# Designing a minibinder against a lysophospholipid acyltransferase family protein

The binder covered a largely hydrophobic surface of the target, a lysophospholipid acyltransferase family protein from Alphaproteobacteria. Helices rich in leucine, isoleucine and alanine formed most of it, with loops and a few arginines at the edges. Nothing was tested at the bench, and all structures and effects on binding are model predictions.

Target sequence: MAVKERIDQQIEERAEWLARDSLAIRAIRPILHRMLSYDRTVELAREMEDWSGRALMDRMGHMLARDLQVSGLHHIPRHGPALIVANHPTGIADGIMLHHLLAPLRPDLYFYANVDILKVVPQLEGMIAPVEWRHDKRSHGKTRETMAFTMRAMKEGRLGIIFPSGRLAKRRGLRLYERDWMASAAMLARKFEVPVIPIHIGARNSALFYLFDLLHETLRDITLFHEMLNKASQPYRISIGQPISGKALDANSDEAIRFLKNATLSLSGDRAQPLFGSARPPALISGSRGKAGSA

Starting binder, 79 residues: MDDLSDEDLARWVGNLSPEERERLFRGFRRFVRRNFGIPEDDPRLADYFEILNQGARYGDILPADARHFYRAILADDDD

Predicted structure:
């Protein structure tokens, strides 16, 4: 489905739902109205429709990476084939942030992602190593396509980026948990004897995204769409770890991927990210002194 | 509600008395039941109430949006 058609479908679905005269819609309509800046979304998509994939990603990175804290950037190899493994807290924005950070150092980077992204954004061809994450849709042909792309990329000395969970992190209570990692990332690193650089992404979607996820499927979908455009106000903390030799990975791929996941999550010191500040709120410091204890 | 500055809203949420918190939580459960059909005794509701409160406290939910939620929650409780 072309990017324009997908955006139009989202607009039509939202318009139908908002037109319903239900108690639920009336109660939250002011909030939804603010969140639905889709005219701006459609305009941006049309503006970039003819752009190269690189230009599109550069623009999205410039728009979104406004509050980015980075450590360990010197661990990224300047040359030669390598793989990055990262957790996946927020979705497409995770890739956009890594592109923004790394493309200046490694313009040869590419992403392992579901081929369906190319139906929405065909300009990304050549930057996407296709992967089928759904077990029921995997085939030997799709696996061979992924391997063929990887062989070419490794021969060319490119930097590959993979989110081995293939899915967004899971919220449980007030914490965000990285999902299980597929062993394929470890298999690729061992097979091609390339270093693996673990990257921890400390980020989350907005509180409204999670809240609306409880309330109604349509509200979640509206919020998720809005989240893609609003990441400029979201803090991202990216921690880059020391390269791990692919040759040093356990021959058992399940053990190897478990090791890589642990190394990645250890960069934050916390296996499950809190949705909000762990010990102290980042709320305005002057506001907290207004809590007079005289009462 | 409408009188609170953005900083005052966040501070109010962060300093809810036990009585204020319980009143808001009752209103939240009632609002969610009435508008989304989720039973008031659903064990998930405490977590989601806290997500709303922390979102408002940290400014992750825009103050105008947070006011809409709390106004609706309090109206259900008062009515």
């Amino acid at each position: 489905m072309a990017v324009k058609e997908r955006i139009d479908q989202q607009i039509e679905e939202r318009a139908e739902w908002l037109a319903r005269d239900s108690l639920a819609i009336r109660a939250i309509r002011p909030i939804l109205h603010r969140m639905l800046s889709y005219d701006r979304t459609v305009e941006l998509a049309r503006e970039m429709e003819d752009w190269s994939g690189r230009a599109l990603m550069d623009r999205m990175g410039h728009m979104l990476a406004r509050d980015l804290q980075v450590s360990g950037l010197h661990h990224i190899p300047r040359h030669g084939p390598a793989l990055i493994v990262a957790n996946h807290p927020t979705g497409i924005a995770d890739g956009i942030m890594l592109h923004h950070l790394l493309a200046p150092l490694r313009p040869d980077l590419y992403f392992y992602a579901n081929v369906d992204i190319l139906k929405v954004v065909p300009q990304l061809e050549g930057m996407i190593a296709p992967v089928e994450w759904r077990h029921d849709k995997r085939s030997h042909g799709k696996t061979r396509e992924t391997m063929a792309f990887t062989m070419r990329a490794m021969k060319e000395g490119r930097l590959g980026i993979i989110f081995p969970s293939g899915r967004l992190a899971k919220r449980r209570g007030l914490r965000l948990y990285e999902r299980d990692w597929m062993a394929s990332a470890a298999m690729l690193a061992r097979k091609f004897e390339v270093p693996v650089i673990p990257i921890h992404i400390g980020a989350r979607n907005s509180a409204l995204f999670y809240l609306f996820d409880l309330l109604h499927e349509t509200l979640r979908d509206i919020t998720l769409f809005h989240e893609m455009l609003n990441k400029a106000s979201q803090p991202y903390r990216i921690s880059i770890g020391q390269p791990i030799s692919g040759k040093a990975l356990d021959a058992n791929s399940d053990e190897a991927i478990r090791f890589l996941k642990n190394a990645t999550l250890s960069l934050s010191g916390d296996r499950a990210q809190p949705l909000f500040g762990s010990a102290r709120p980042p709320a305005l410091i002057s506001g907290s002194r207004g809590k007079a204890g005289s009462a | 509600m409408d009188d609170l500055s953005d900083e005052d809203l966040a501070r109010w949420v962060g300093n809810l008395s036990p009585e204020e918190r319980e009143r808001l939580f009752r209103g939240f459960r009632r609002f969610v039941r009435r508008n989304f059909g989720i039973p008031e005794d659903d064990p998930r509701l405490a977590d989601y109430f806290e997500i709303l409160n922390q979102g408002a406290r940290y400014g992750d939910i825009l103050p105008a949006d947070a006011r809409h939620f709390y106004r609706a929650i309090l109206a259900d409780d008062d009515d």

Each round compared one binder edit with the parent, the best design up to that point.

## 1. I51→E

With I51→E, in helix 3, predicted affinity decreased. The isoleucine had rested against the target's L174, A207 and L275, and the variant could not be placed reliably. Burying a carboxylate among these nonpolar groups probably cost too much.

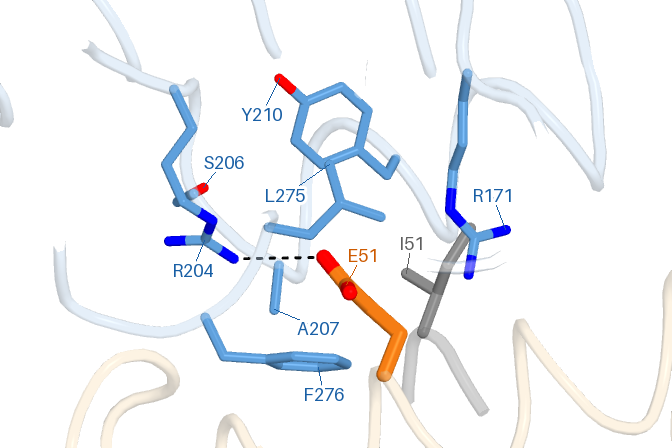
I51→E near target R171, A207, Y210 and L275, with the old side chain gray, the new one orange and the target blue. Only one of the repeated predictions is pictured each time, with dashes for its possible hydrogen bonds; the text counts only contacts that most of the models share.

## 2. I51→W

I51→W was strongly disfavored by the calculation, and its pose was uncertain. Tryptophan is hydrophobic but much bulkier than isoleucine, so the site appeared to select for size as well as nonpolar character. The parent kept I51.

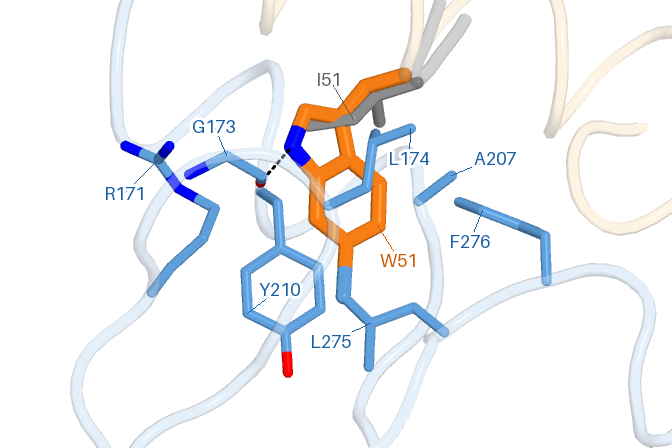
I51→W with target R171, L174, A207, Y210 and L275.

## 3. F69→L

F69→L, in helix 4, was expected to help, and the variant became the parent. Phenylalanine had touched the target's I31, L208, L211 and F212, whereas leucine kept only I31. Elsewhere, binder D60 picked up target F276. The lost packing does not explain the gain, although a smaller side chain may have let the binder settle more comfortably.

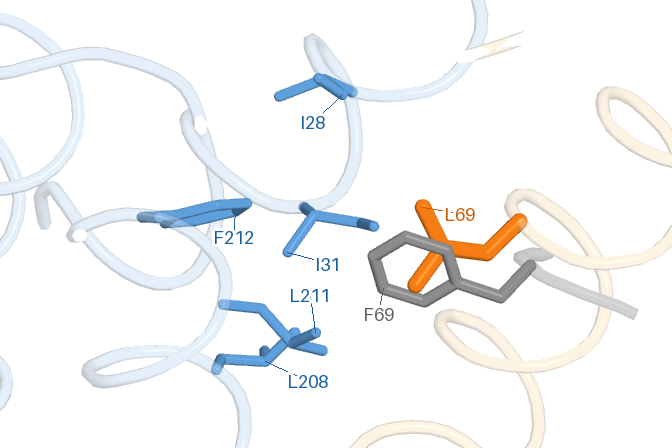
F69→L among target I28, I31, L208, L211 and F212.

## 4. S17→D

The loop edit S17→D was predicted to be tolerated, with no clear gain. Serine had no lasting contact with the target, and aspartate only grazed its K291. Binder R57 and Y58 reached target I285 and P282, respectively, to no evident benefit. The edit was not kept.

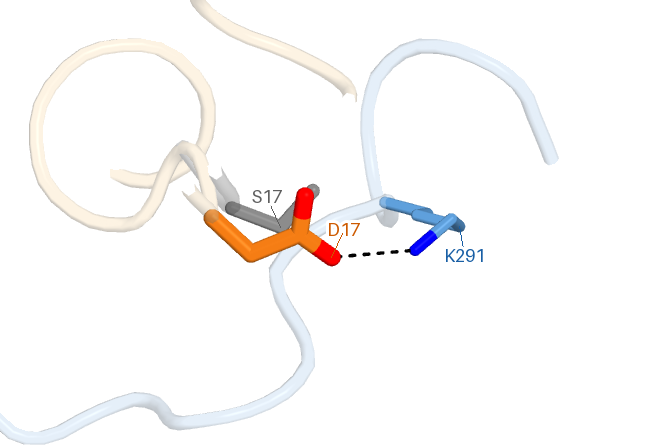
S17→D near target K291, with the old binder superposed on the new pose.

## 5. R44→H

R44→H, in helix 3, left predicted affinity about unchanged, so the parent stood. Arginine had brushed the target's L214, while histidine made no persistent contact. Binder F36 also lost target A24, and binder D60 lost target S206. These contacts apparently mattered little.

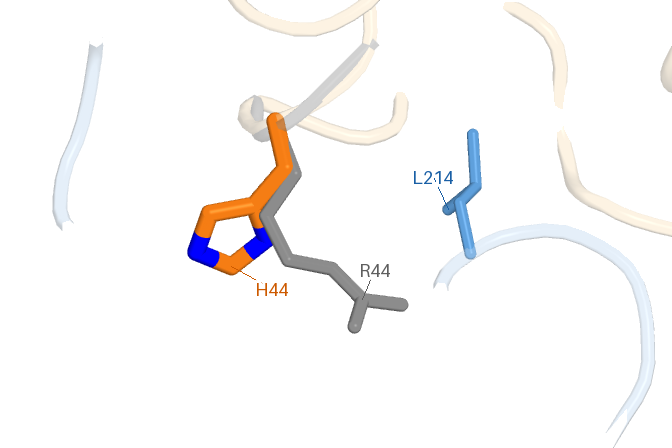
R44→H beside target L214.

## 6. D60→F

The loop edit D60→F was expected to give a much stronger binder and was carried forward. Aspartate had formed a salt bridge with the target's R204, touched S206 and F276, and hydrogen-bonded to the backbone of A207. Phenylalanine lay against R204, Q234, P235 and F276, while its own backbone bonded to that of A207. A ring meeting proline, another ring and the flank of an arginine plausibly buried enough surface to outweigh the salt bridge.

The effects reached helix 2, where binder V32 gained target L214, and binder N35 gained target A27 and a backbone hydrogen bond with A24. Binder I61 lost target A207.

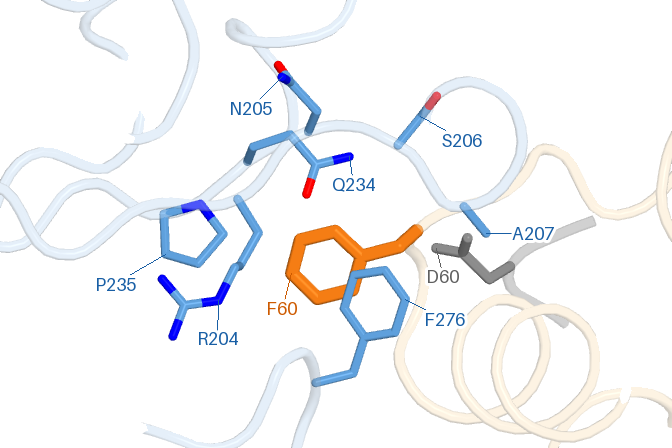
D60→F with target R204, A207, Q234, P235 and F276.

## 7. Y48→H

Y48→H, in helix 3, was predicted to be very damaging. Tyrosine had hydrogen-bonded to the target's R171 and lain across R171, L211, D213 and L214. The variant had no dependable pose, but the smaller, more polar histidine probably could not cover the leucines as well.

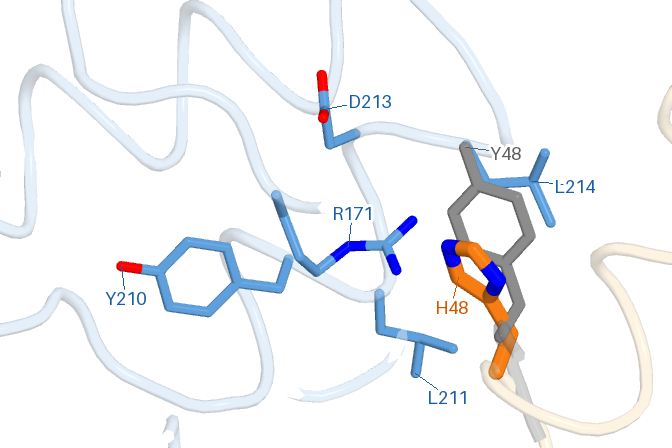
Y48→H with target R171, L211, D213 and L214.

## 8. F31→V

With F31→V, in helix 2, predicted affinity decreased sharply. Phenylalanine had leaned on the target's A27, and valine met A24 instead. Binder V32 moved from target L214 to L215. Binder N35 gave up target A27 and its backbone bond with A24, instead packing against A24 and hydrogen-bonding to S22. This rearrangement suggested that the large ring had helped hold helix 2 in position.

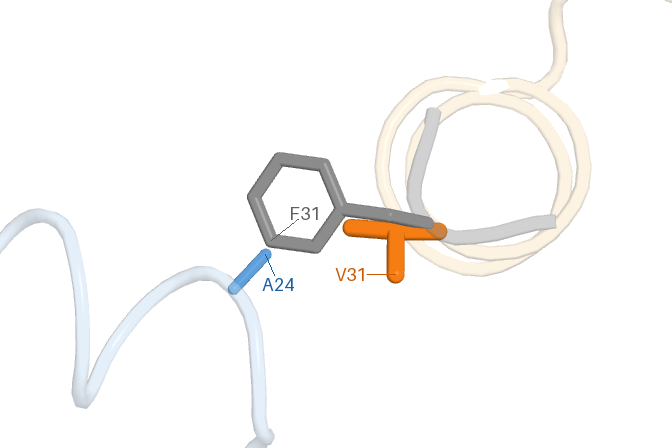
F31→V near target A24, with the old binder superposed on the new pose.

## 9. D47→N

D47→N, in helix 3, was expected to hurt considerably and left the binding pose in doubt. Aspartate's only contact had been the target's G173, which hardly explains so large a loss. Asparagine has a similar shape but no charge, so attraction to the nearby target R171 may have mattered.

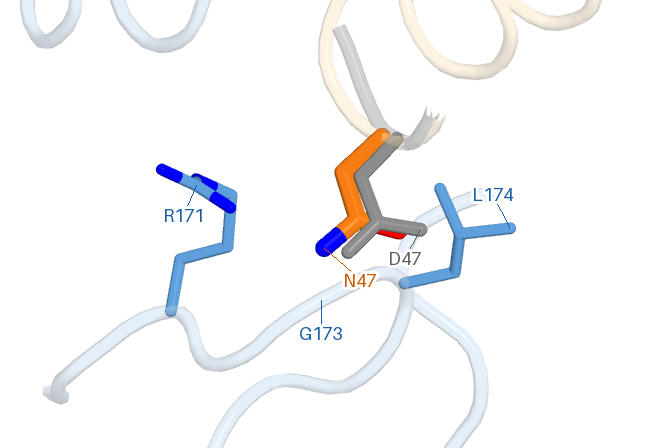
D47→N near target R171, G173 and L174, with the variant overlaid on the parent's pose.

## 10. Y48→E

Y48→E was expected to make a far weaker binder, with no trustworthy pose. Glutamate could in principle pair with the target's R171, but it offered little to L211 and L214 and would bring a like charge near D213. As with histidine, the likely problem was losing tyrosine's broad ring.

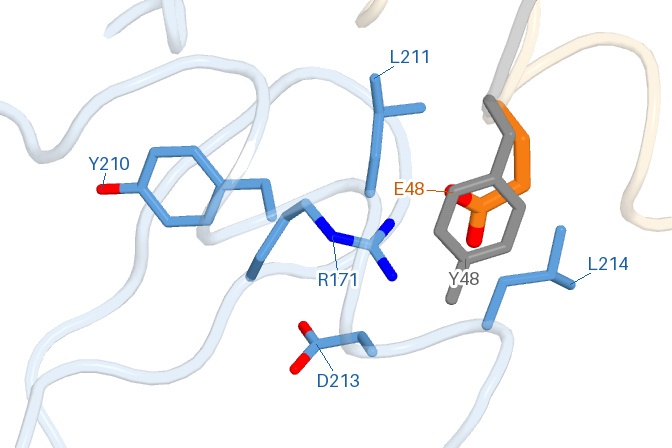
Y48→E with target R171, L211, D213 and L214.

## 11. F60→W

The calculation heavily disfavored F60→W and could not settle on a placement. Phenylalanine had fitted against the target's R204, Q234, P235 and F276. Tryptophan's double ring may have been too large to do so while preserving the backbone bond to target A207.

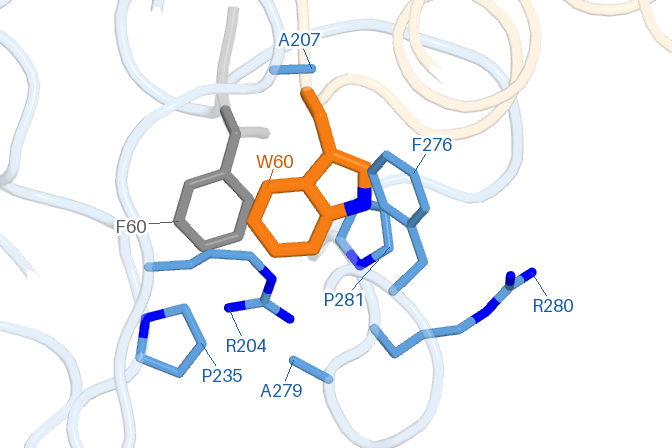
F60→W with target R204, A207, P235 and F276.

## 12. R44→D

Predicted affinity decreased steeply with R44→D, and the pose became uncertain. Arginine's glancing contact with target L214 cannot account for this, since histidine had been tolerated without it. Added negative charge may have disturbed the start of helix 3, already rich in acidic residues.

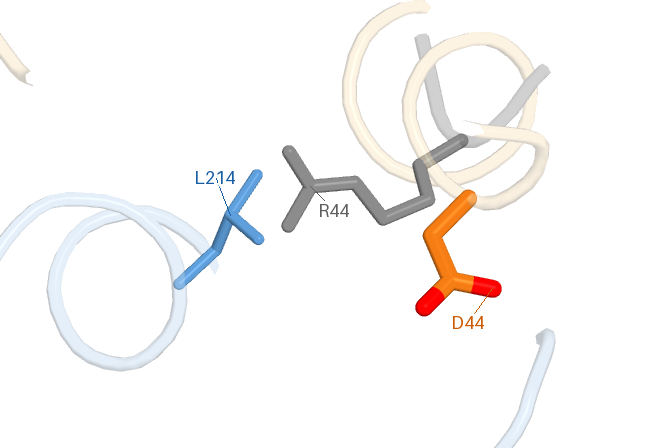
R44→D beside target L214.

## 13. Y58→H

Y58→H, in helix 3, was expected to hurt badly. Tyrosine had lain against the target's G277, and the variant gave no reliable pose. Glycine leaves the backbone exposed to a flat ring, and histidine may have been too small or polar to cover it.

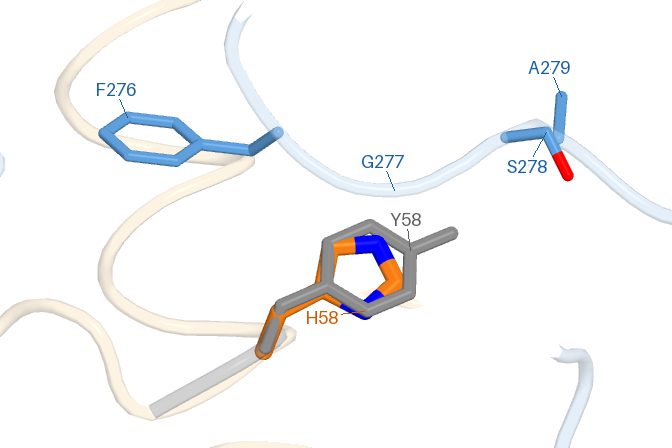
Y58→H near target F276, G277 and S278, with the variant overlaid on the parent's pose.

## 14. L69→Q

L69→Q was predicted to be highly damaging, with an unresolved pose. Leucine had packed against the target's I31, and glutamine would put a polar amide in that greasy setting. Given the earlier phenylalanine, the position seemed to need a nonpolar side chain, preferably a moderate one.

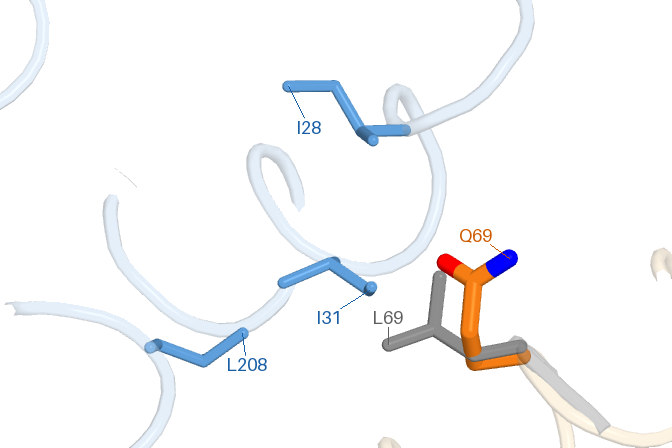
L69→Q near target I28, I31 and L208, with the variant overlaid on the parent's pose.

## 15. Y58→S

Y58→S was expected to give a much weaker binder, and its placement was doubtful. Serine kept a hydroxyl but removed the ring that had met target G277. Together with histidine, this pointed to a need for a large aromatic surface.

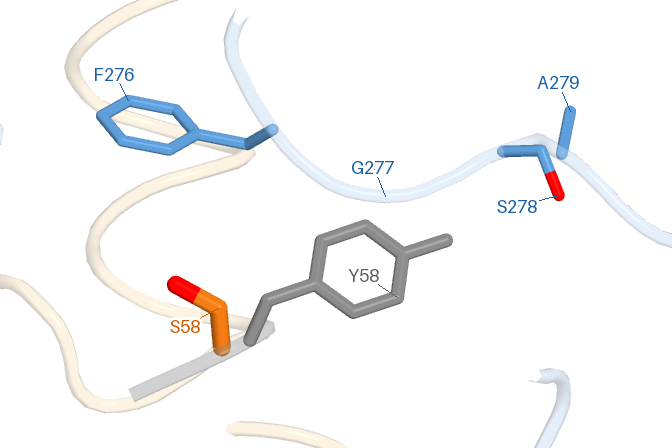
Y58→S near target F276, G277 and S278, with the variant overlaid on the parent's pose.

## 16. D47→E

With D47→E, predicted affinity increased, and the variant became the parent. Glutamate retained aspartate's contact with target G173 and added a salt bridge to R171, presumably because the extra methylene brought the charge within reach. Binder E50 gained target P281, and binder Q54 hydrogen-bonded to the backbone of target S278. Binder V32 lost target L214, and Y48 lost target D213.

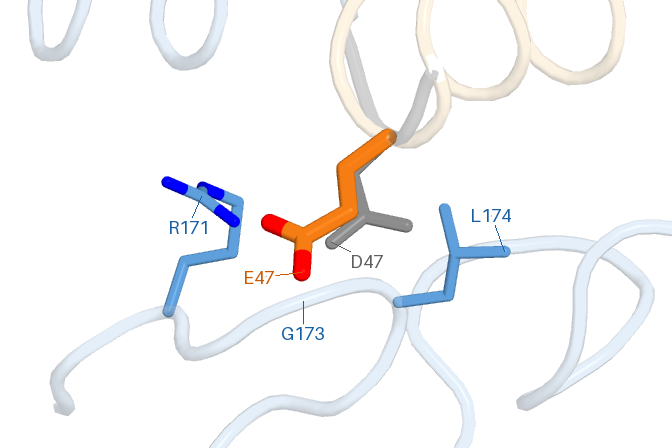
D47→E with target R171, G173 and L174.

## 17. E47→A

E47→A was strongly disfavored by the calculation and had no secure pose. Alanine could not replace glutamate's salt bridge with target R171. Both neutral residues tried here fared poorly, suggesting that negative charge mattered most and extra reach added to it. The parent kept E47.

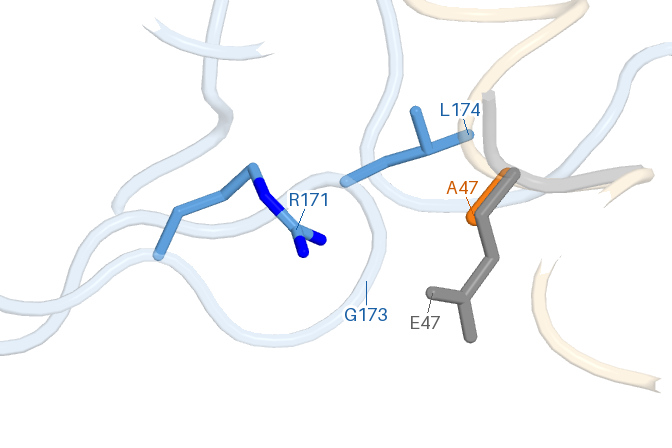
E47→A near target R171, G173 and L174, with the variant overlaid on the parent's pose.

## What this target wants from a binder

The best design came from round 16 and carried F69→L, D60→F and D47→E. It was expected to be a much stronger binder than the starting design, and its interface was modelled with confidence.

Final binder: MDDLSDEDLARWVGNLSPEERERLFRGFRRFVRRNFGIPEDDPRLAEYFEILNQGARYGFILPADARHLYRAILADDDD

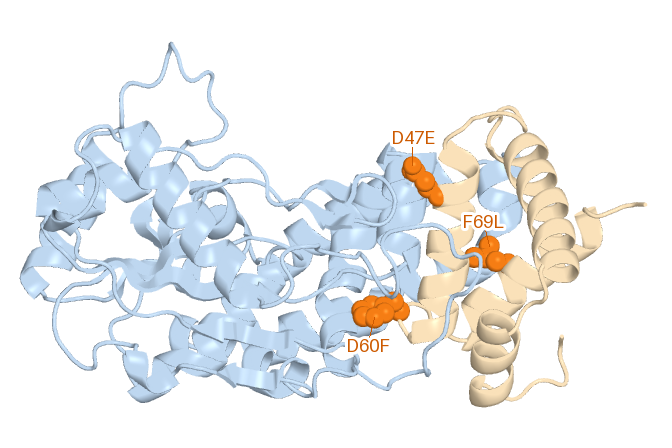
The final complex, with the target pale blue, the binder pale orange and the side chains that differ from the start as orange spheres.

The predictions favored a fitted hydrophobic center on binder helix 3, with Y48 over the target's L211 and L214 and I51 against its A207, Y210, L211 and L275. Around this center, they favored large single rings at binder F31, Y58 and F60, facing target A27, G277 and the P235/F276 patch, respectively. Binder position 69 did best with leucine against target I31, and position 47 with glutamate reaching target R171. Binder Q54's hydrogen bonds to the target backbone and D65's salt bridge to target R34 also featured in the final model, but were never tested by an edit.

The calculations argued against tryptophan at binder positions 51 and 60, the polar replacements tried at 48, 51, 58 and 69, valine at 31, neutral residues at 47 and aspartate at 44. They favored side chains matched to each site in size and polarity, even where that meant giving up a contact or a salt bridge.